Our target was a type II toxin-antitoxin system PemK/MazF family toxin from Planctomycetota: MPSTTTCKTGDVVLVRFPFTDLTTHKRRPVLVVSPNEFSARHGDIVIVPLTSRAQGREFQLDKWREAGLINPTWLKALIATVAESLVEKRLGSLHPKDEGKVASVLGTLIEAKFIG

We started from this antibody Fv, numbered sequentially along each chain: VH: QVQLVESGGGSVQPGRSLRLSCEASGFSISGYDMHWVRQPPGKGLEWVSSINMYGDVTAYADSVKGRFTISRDNARNSLYLQMNSLRLEDTAFYYCAKLNLYYSPSGRARDYWGQGTLVTVSS VL: QSVLTQPPSASGTPGQRVTISCSGSSSDFEDYLIYWYQQLPGTAPKLLIYRNNNRPSGVPDRFSGSRSGTSASLAISGLRSEDEADYYCAALDEYDIYDLVFGTGTKVTVL

Co-folded model of the target and the binder:
């Protein structure tokens, strides 16, 4: 049975999210920001969580509907590594017009001198 | 005027296949997710399948996974449902729909439904 | 698939208020978005209420949606003979837009 969901950079996916609400069955949308090569070698993905709870405007996706979401959606200023096996389904992909916002958010989390 | 027209329904024996088509007019499907919803005669509505505006994300009800395949052709303004390994419980009217599921501050978004095409699976 | 329970029928006389409940069996229900559909005899469904309590343009304001805990309600005030139809709720996880669940349906009769 092909049970492995293959994630690509820029995918918007649902994960069983153990981080903040371990006692629920809720699935949460996240953005995959890791390179495809990382996932292939490690069985893990690096993600930025998404939320329908308002954040600052600089975190709001302009094209959330096109990415497979039904609510206005914000990036959380958070980065995590999770096992690819936690991905339940793909909702869509980040729209190219929002790539600059993602880059900006990641830039607030990671000092430029640590990026090669 | 906006219209969705389903076709391809009919009577078949269990284990056989049918392909449903849905042609849209009066609007373009290319900007919208599209859906199949079915209704057994005299019974309630059941979601069957959805496909995103780009055609690269699909979803299926558990009862049809592995047997049904949704697809779209935006250039022909059409939606399809390939139904394989049909079972008695697949007997239903099948509706093509553009559902209004999204946040919409204007309130102007509307759903569109076809009139349905009947699929009967019987021995 | 999950099932949302509705009463099989409801009735009223013209001018009365009729309410239709929609209940889920799990605590997750309170996090779902609720939709209501009207289906007139021999026709396709039509959206009446989206995302709990919003009316699309063109739906009369005598239709209203609400929810509390594990239940949602559609109210029809000022009941009219043209409201005689089947009514379905549907529920959707706000993050899983492709897993739509319909209720069992309620037949409304105008006496």
């Amino acid at each position: 049975m092909p049970s492995t969901t293959t994630c690509k950079t820029g995918d918007v996916v649902l994960v069983r999210f153990p981080f903040t609400d371990l006692t629920t069955h809720k699935r949460r949308p996240v953005l995959v920001v890791s390179p495809n090569e990382f996932s292939a070698r490690h069985g893990d993905i690096v993600i930025v969580p998404l939320t329908s709870r308002a954040q600052g405007r600089e975190f709001q996706l302009d094209k959330w509907r096109e990415a497979g979401l039904i609510n206005p959606t914000w990036l959380k200023a958070l980065i995590a590594t999770v096992a690819e096996s936690l991905v339940e389904k793909r909702l869509g992909s980040l729209h190219p017009k929002d790539e600059g916002k993602v880059a900006s958010v990641l830039g607030t989390l990671i000092e430029a001198k640590f990026i090669g | 005027q906006v219209q969705l027209v389903e076709s391809g329904g009919g009577s078949v024996q269990p284990g056989r296949s049918l392909r449903l088509s849905c042609e849209a007019s009066g609007f373009s499907i290319s900007g919208y997710d599209m859906h199949w919803v079915r209704q057994p005669p005299g019974k309630g509505l059941e979601w069957v399948s959805s496909i995103n505006m780009y055609g690269d994300v699909t979803a299926y009800a558990d009862s049809v996974k592995g047997r049904f395949t949704i697809s779209r052709d935006n250039a022909r303004n059409s939606l399809y449902l390939q139904m394989n390994s049909l079972r008695l419980e697949d007997t239903a009217f099948y509706y093509c729909a553009k559902l209004n599921l999204y946040y919409s501050p204007s309130g102007r978004a509307r759903d569109y439904w076809g009139q349905g095409t009947l699929v009967t699976v019987s021995s | 698939q999950s099932v949302l329970t509705q009463p099989p029928s409801a009735s009223g006389t013209p001018g009365q208020r009729v309410t239709i409940s929609c209940s889920g069996s799990s605590s997750d229900f309170e996090d779902y978005l609720i939709y209501w559909y009207q289906q007139l005899p021999g026709t396709a469904p039509k959206l009446l209420i989206y995302r709990n309590n919003n009316r699309p343009s063109g739906v009369p304001d005598r239709f209203s949606g609400s929810r509390s805990g594990t239940s949602a309600s559609l109210a029809i005030s000022g009941l009219r003979s043209e409201d005689e139809a089947d009514y379905y709720c549907a529920a959707l996880d706000e993050y899983d837009i492709y897993d739509l669940v319909f209720g069992t349906g309620t037949k409304v009769t105008v006496l």

Nothing was measured at the bench; every structure and every effect on binding was a model's prediction.

The first design made the substitution light Y95D, and the modelled interface deteriorated sharply. In the starting antibody, this CDR-L3 tyrosine lay against target R28 and P29 and hydrogen-bonded to target S52. With aspartate there, the antibody could no longer be placed reliably on the toxin. Presumably a short, charged side chain could not stand in for the broad face of an aromatic ring. The starting antibody remained our template, the best design so far and the one to build on.

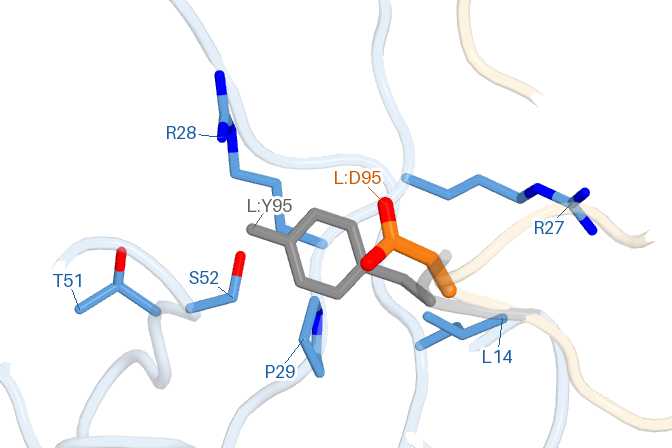
Light Y95D is shown with the old side chain in gray, the new one in orange, and target residues including R28, P29 and S52 in blue. Dashes in these pictures mark polar contacts in a single prediction; the text follows the consensus of the predictions, so the two can differ.

The second design, light I97M, was predicted to bind about as tightly as the template. Isoleucine at this CDR-L3 position rested on target G68 and I70, and methionine covered the same residues. The patch seemed to accept a branched or a flexible hydrophobic side chain equally well, and the isoleucine stayed.

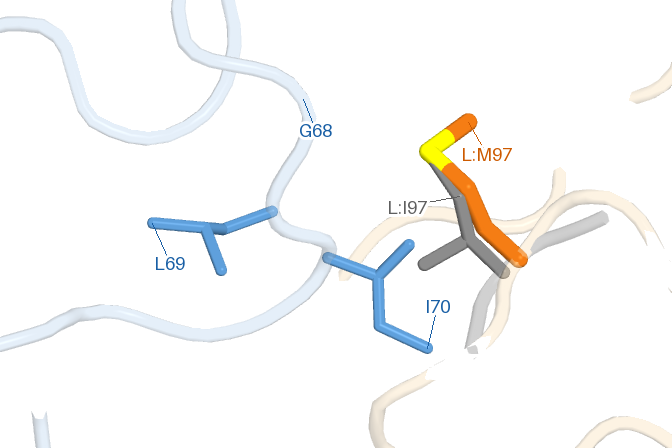
Light I97M is shown beside target G68, L69 and I70.

Next came light Y98F, which was computed to be neutral. The tyrosine, also in CDR-L3, only grazed target L91, and phenylalanine made no lasting contact with the toxin. The hydroxyl group had apparently been contributing little, and the substitution was not kept.

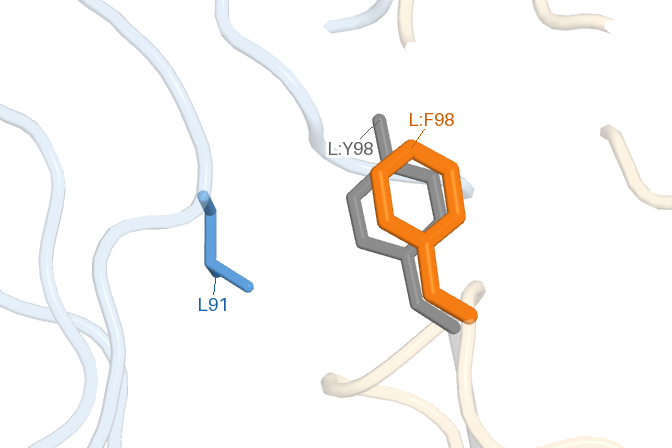
Light Y98F appears with target L91.

With light E94H, the modelled interface neither improved nor deteriorated. The CDR-L3 glutamate had hydrogen-bonded to target S52. Histidine instead leaned on target N71 and formed hydrogen bonds with it, while light Y95 also let go of target S52. This looked like an even trade of one polar partner for another, so the template did not change.

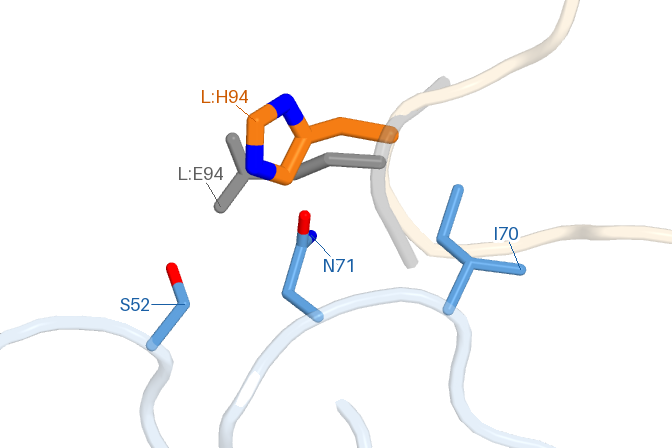
Light E94H is drawn among target S52, I70 and N71.

The fifth design carried heavy Y102Q, and it outperformed the template in silico. In CDR-H3, the tyrosine had packed against target R65 and I70. Glutamine stayed against R65, hydrogen-bonded to it, and made hydrogen bonds to the target backbone at R65 and L69. An amide can both donate and accept hydrogen bonds, which probably suited this exposed stretch of main chain better than a bulky ring did. The gain came even though light L33 eased away from target I70, and light E94 and Y95 lost their bonds to target S52. This design became the template.

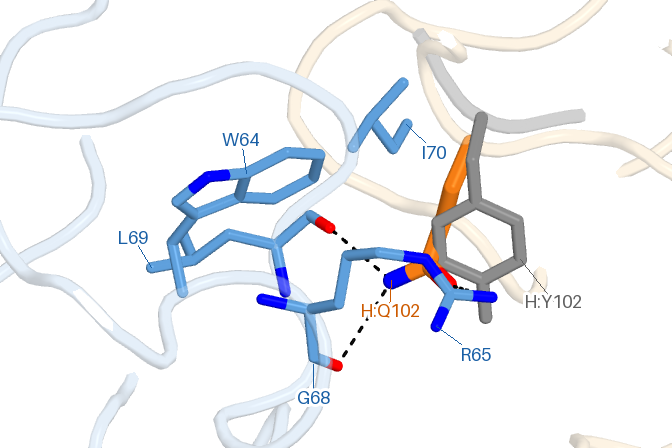
Heavy Y102Q is shown with target W64, R65, G68, L69 and I70.

The sixth design combined heavy Y32Q/light L33F and was predicted to bind much more weakly. In CDR-H1, the tyrosine had brushed target R65, whereas glutamine found no steady partner. In CDR-L1, the leucine had been just within reach of target I70, and phenylalanine pressed against both I70 and N71. Meanwhile, heavy Y54 lost its packing on target E66. Perhaps the larger ring shifted the antibody, or perhaps heavy Y32 had been supporting the nearby loops. The effects could not be separated, and both substitutions were dropped.

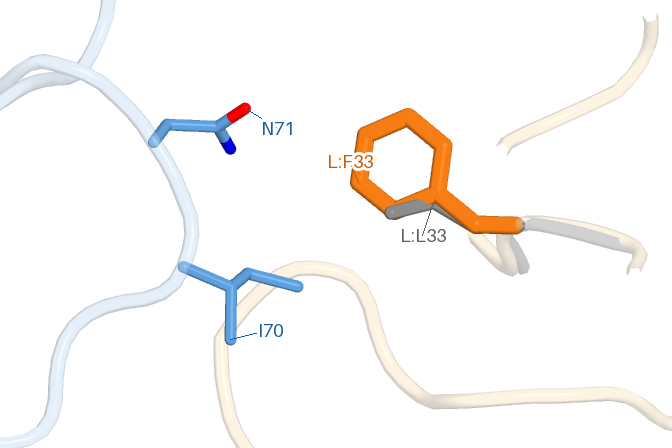
Light L33F is seen next to target I70 and N71.

Light D96M followed, and it was computed to be strongly unfavorable. This CDR-L3 aspartate had sat against target L14, R27 and K89, forming salt bridges with the arginine and the lysine. Methionine touched target L14, K89 and L91, but it left R27 and could form no salt bridge. A long, greasy side chain probably suited this basic spot less well than a short, polar one, although that did not establish a need for the charge itself. The aspartate was retained.

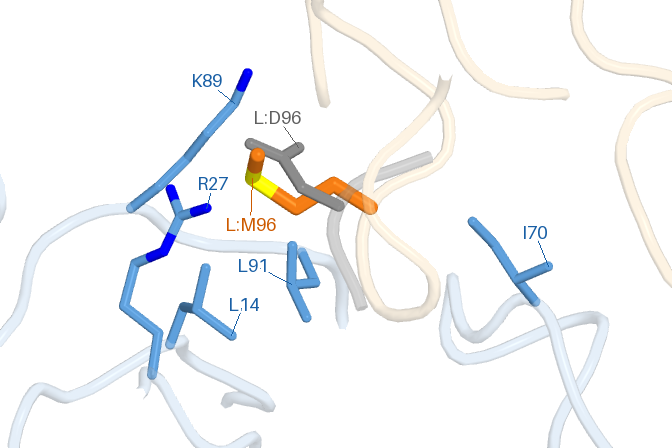
Light D96M is shown amid target L14, R27, K89 and L91.

In the eighth design, heavy V57I/light E94K, the modelled interface improved. The CDR-H2 valine had only skimmed target R90, L91 and G92 in the template, and isoleucine, one carbon larger, settled onto R90 and L91. At light 94, lysine stayed at the fringe of target I70 and N71, much as glutamate had. Nearby, light Y95 took over the packing on target L14 and R27 from light D96, and light D31 lost its salt bridge to target K26. Either the fuller packing in CDR-H2 or the charge reversal in CDR-L3 could have helped, and neither was tried alone. Both went forward into the new template.

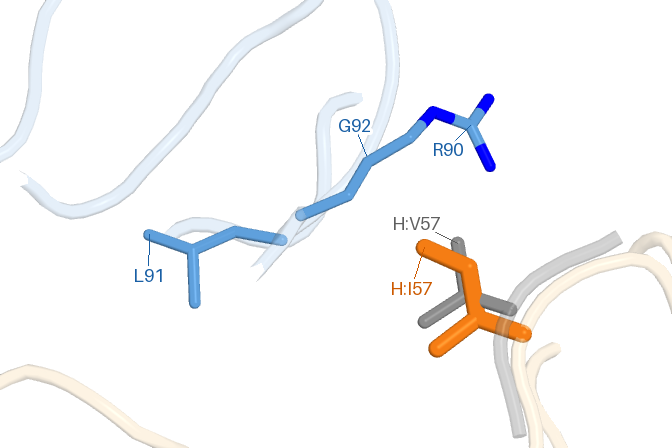
Heavy V57I is drawn with target R90, L91 and G92.

The ninth design, light L33I, performed on a par with that template in silico. Leucine and isoleucine each made only glancing contact with target I70, so moving the branch point of this CDR-L1 side chain presumably changed little for the toxin. The leucine stayed.

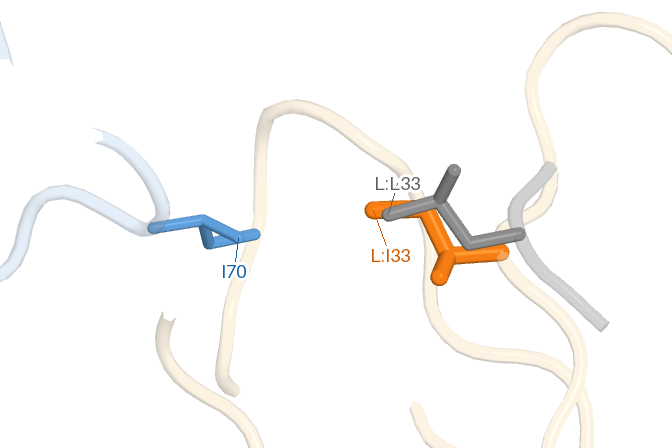
Light L33I appears alongside target I70.

Light D96N/I97P changed adjacent CDR-L3 residues and left predicted binding essentially unchanged. In this template, the aspartate's salt bridge was to target K89 only. Asparagine gave up that bridge but still lay against the lysine, and proline took over the isoleucine's contact with target I70. Elsewhere, heavy Q102 reached target I70 and light Y98 hydrogen-bonded to the backbone of target L91, while light D93 came close to the like charge of target E88. The gains and losses may have cancelled, and the pair was not adopted.

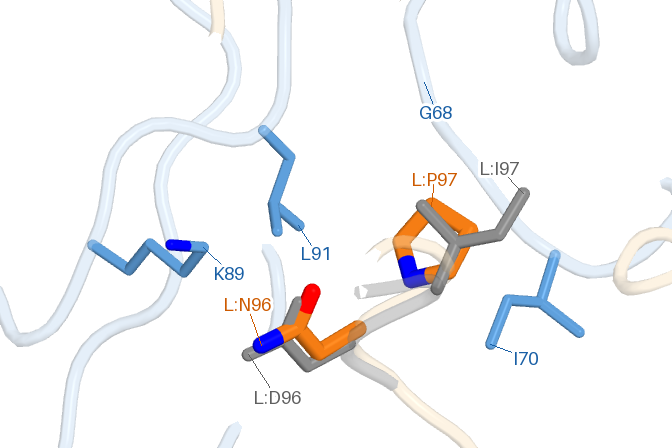
Light D96N/I97P is shown with target G68, I70, K89 and L91.

The eleventh design, heavy N100P/light D96N, was computed to be neither favorable nor unfavorable. Heavy position 100, in CDR-H3, had no stable contact with the toxin as asparagine or as proline. Light N96 again lacked the salt bridge, and it rested against target K89 and L91. Taken with the previous design, this suggested that a small, neutral, polar residue could serve at light 96. Asparagine always came with another substitution, however, and methionine had been tried on an earlier template that also bridged to target R27. We kept the template as it was.

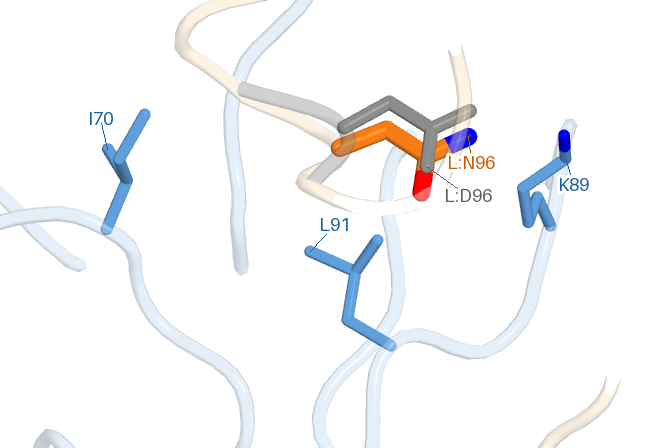
Light D96N is seen with target I70, K89 and L91.

Then came heavy M53H/I57D, which underperformed in silico by a wide margin. Both positions lay in CDR-H2, where methionine had packed against target E66 and isoleucine against target R90 and L91. The variant had no dependable binding geometry, so there were no new contacts to read. Replacing both nonpolar side chains with polar ones probably undid the loop's packing, and an acid near target R90 was evidently not enough to compensate. Neither substitution could be blamed individually, and neither was kept.

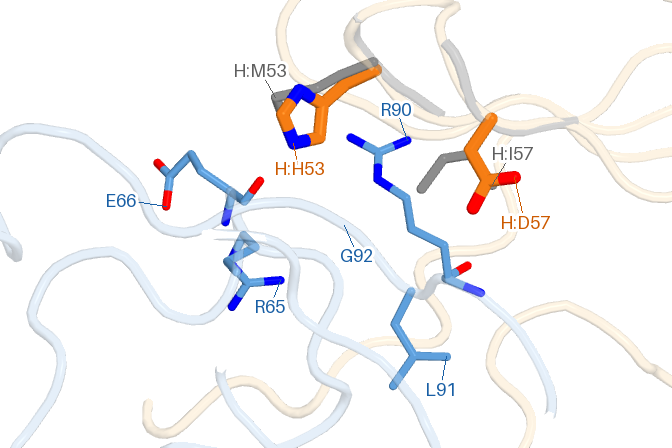
Heavy M53H/I57D is laid onto the template's pose, near target E66, R90 and L91.

The thirteenth design paired heavy I57D/light Y95D, and the modelled interface deteriorated severely. In the template, the isoleucine covered target R90 and L91, and the tyrosine spread across target L14, R27 and P29. With aspartates in their place, no convincing complex emerged. Since light Y95D had been very damaging alone, this told us little about heavy I57D. It did suggest that a nearby arginine was not sufficient reason to trade packing for negative charge. The template stood.

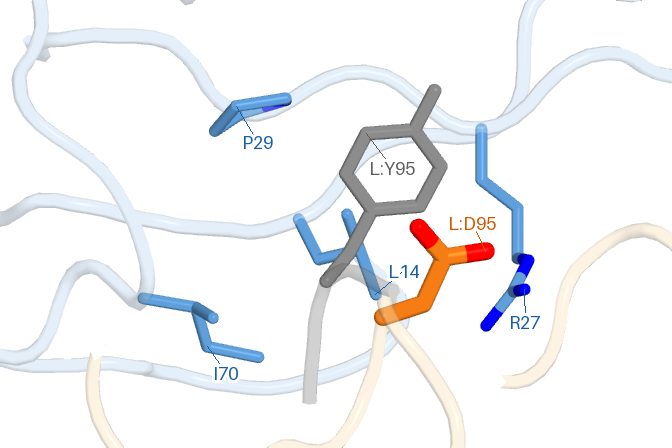
Light Y95D is overlaid on the template's pose, with target L14, R27, P29 and I70.

Light L92S made no appreciable difference to predicted binding. The CDR-L3 leucine had touched target I70, and the smaller serine held no steady contact. At the same time, hydrogen bonds appeared from heavy Y54 to the backbone of target E66 and from light Y95 to the backbone of target R27. These may have compensated, or the leucine's contact may have been minor all along. Serine was not carried forward.

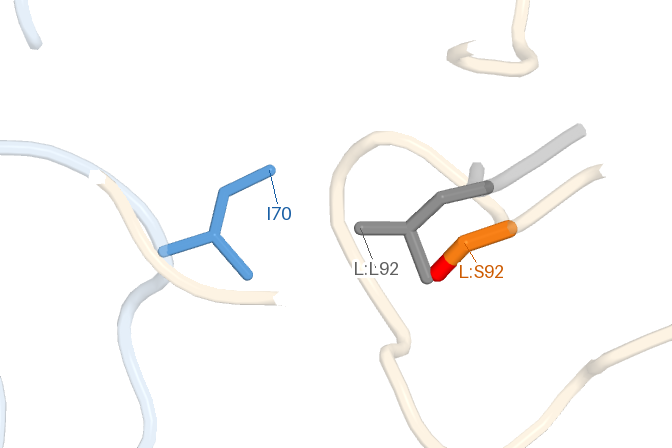
Light L92S is drawn beside target I70.

The fifteenth design, heavy Q102W, was predicted to bind more weakly. Tryptophan lay against target R65 and I70, as the original tyrosine had, but gave up glutamine's hydrogen bonds to the target backbone at R65 and L69. Its neighbor, heavy Y103, also lost a backbone hydrogen bond to target R65. With both aromatic residues trailing glutamine, the likely explanation was that this site valued main-chain hydrogen bonding above ring packing. Glutamine stayed.

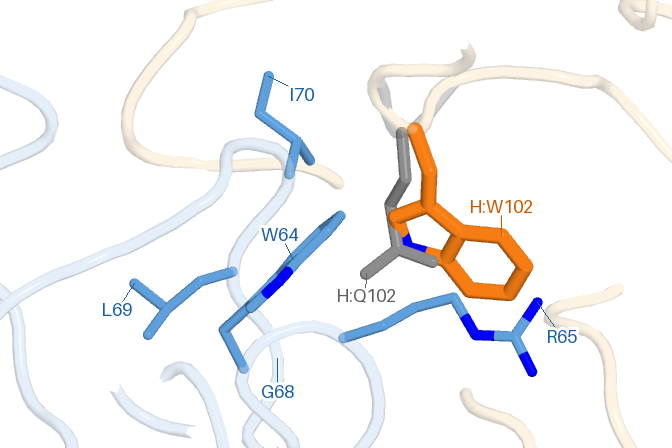
Heavy Q102W appears among target residues including R65, L69 and I70.

The sixteenth design introduced heavy D33V, which was computed to be favorable. Neither aspartate nor valine at this CDR-H1 position made a persistent contact with the toxin, and the only gain seen was light D96 packing against target L91. The contacts did not really explain the result. Removing a charge near the interface might have eased the cost of shedding water, but that was conjecture. The substitution was kept.

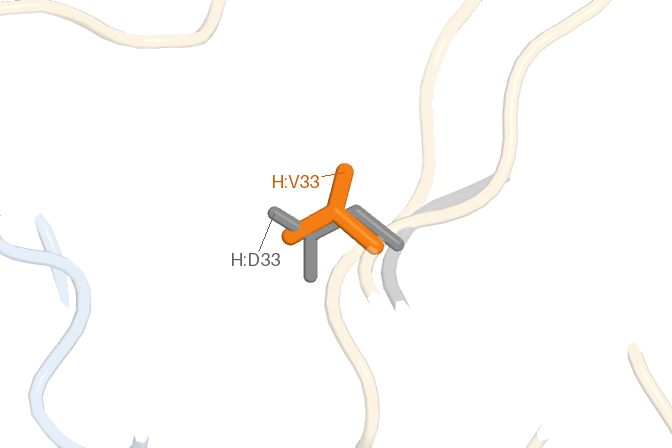
Heavy D33V is shown alone, with no target residue close enough to draw.

That made heavy D33V/V57I/Y102Q with light E94K the best design overall. It far outperformed the starting antibody in silico, and its interface was predicted with confidence. This was its sequence: VH: QVQLVESGGGSVQPGRSLRLSCEASGFSISGYVMHWVRQPPGKGLEWVSSINMYGDITAYADSVKGRFTISRDNARNSLYLQMNSLRLEDTAFYYCAKLNLQYSPSGRARDYWGQGTLVTVSS VL: QSVLTQPPSASGTPGQRVTISCSGSSSDFEDYLIYWYQQLPGTAPKLLIYRNNNRPSGVPDRFSGSRSGTSASLAISGLRSEDEADYYCAALDKYDIYDLVFGTGTKVTVL

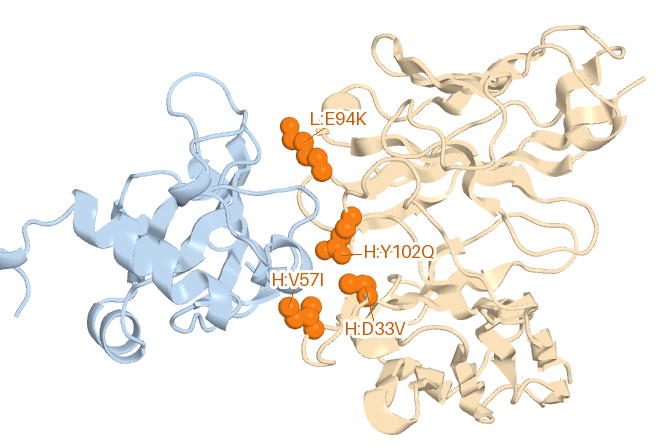
The whole final complex is shown with the target in pale blue, the antibody in pale orange, and the side chains that differ from the start as orange spheres.

So what did this target want from a binder? Along target W64 to P72, the predictions favored glutamine at heavy 102, hydrogen-bonding to the main chain. Beside it, heavy Y103, which was never varied, set its ring against target W64 and P72 and paired backbone to backbone with target I70. Heavy M53 and Y54 covered target E66, and light R51 bonded to target N71. The packing around target I70 was forgiving, accepting methionine at light 97 and serine at light 92.

On the target's strands, the predictions favored an aromatic ring at light 95 over L14, R27 and P29, and a short acidic or polar side chain at light 96 beside K89. Light D31 and D93 supplied acids for target R27. The best design also had a branched hydrophobic residue at heavy 57 against target R90 and L91, though its benefit was only seen together with lysine at light 94. Just outside the contacts, valine was preferred to aspartate at heavy 33.

The predictions argued against aspartate at light 95, methionine at light 96 and large aromatics at heavy 102, and against the pairs heavy M53H/I57D and heavy Y32Q/light L33F. Despite the site's arginines and lysines, they favored keeping nonpolar packing over adding acids, and placing an amide where the target's backbone was within reach.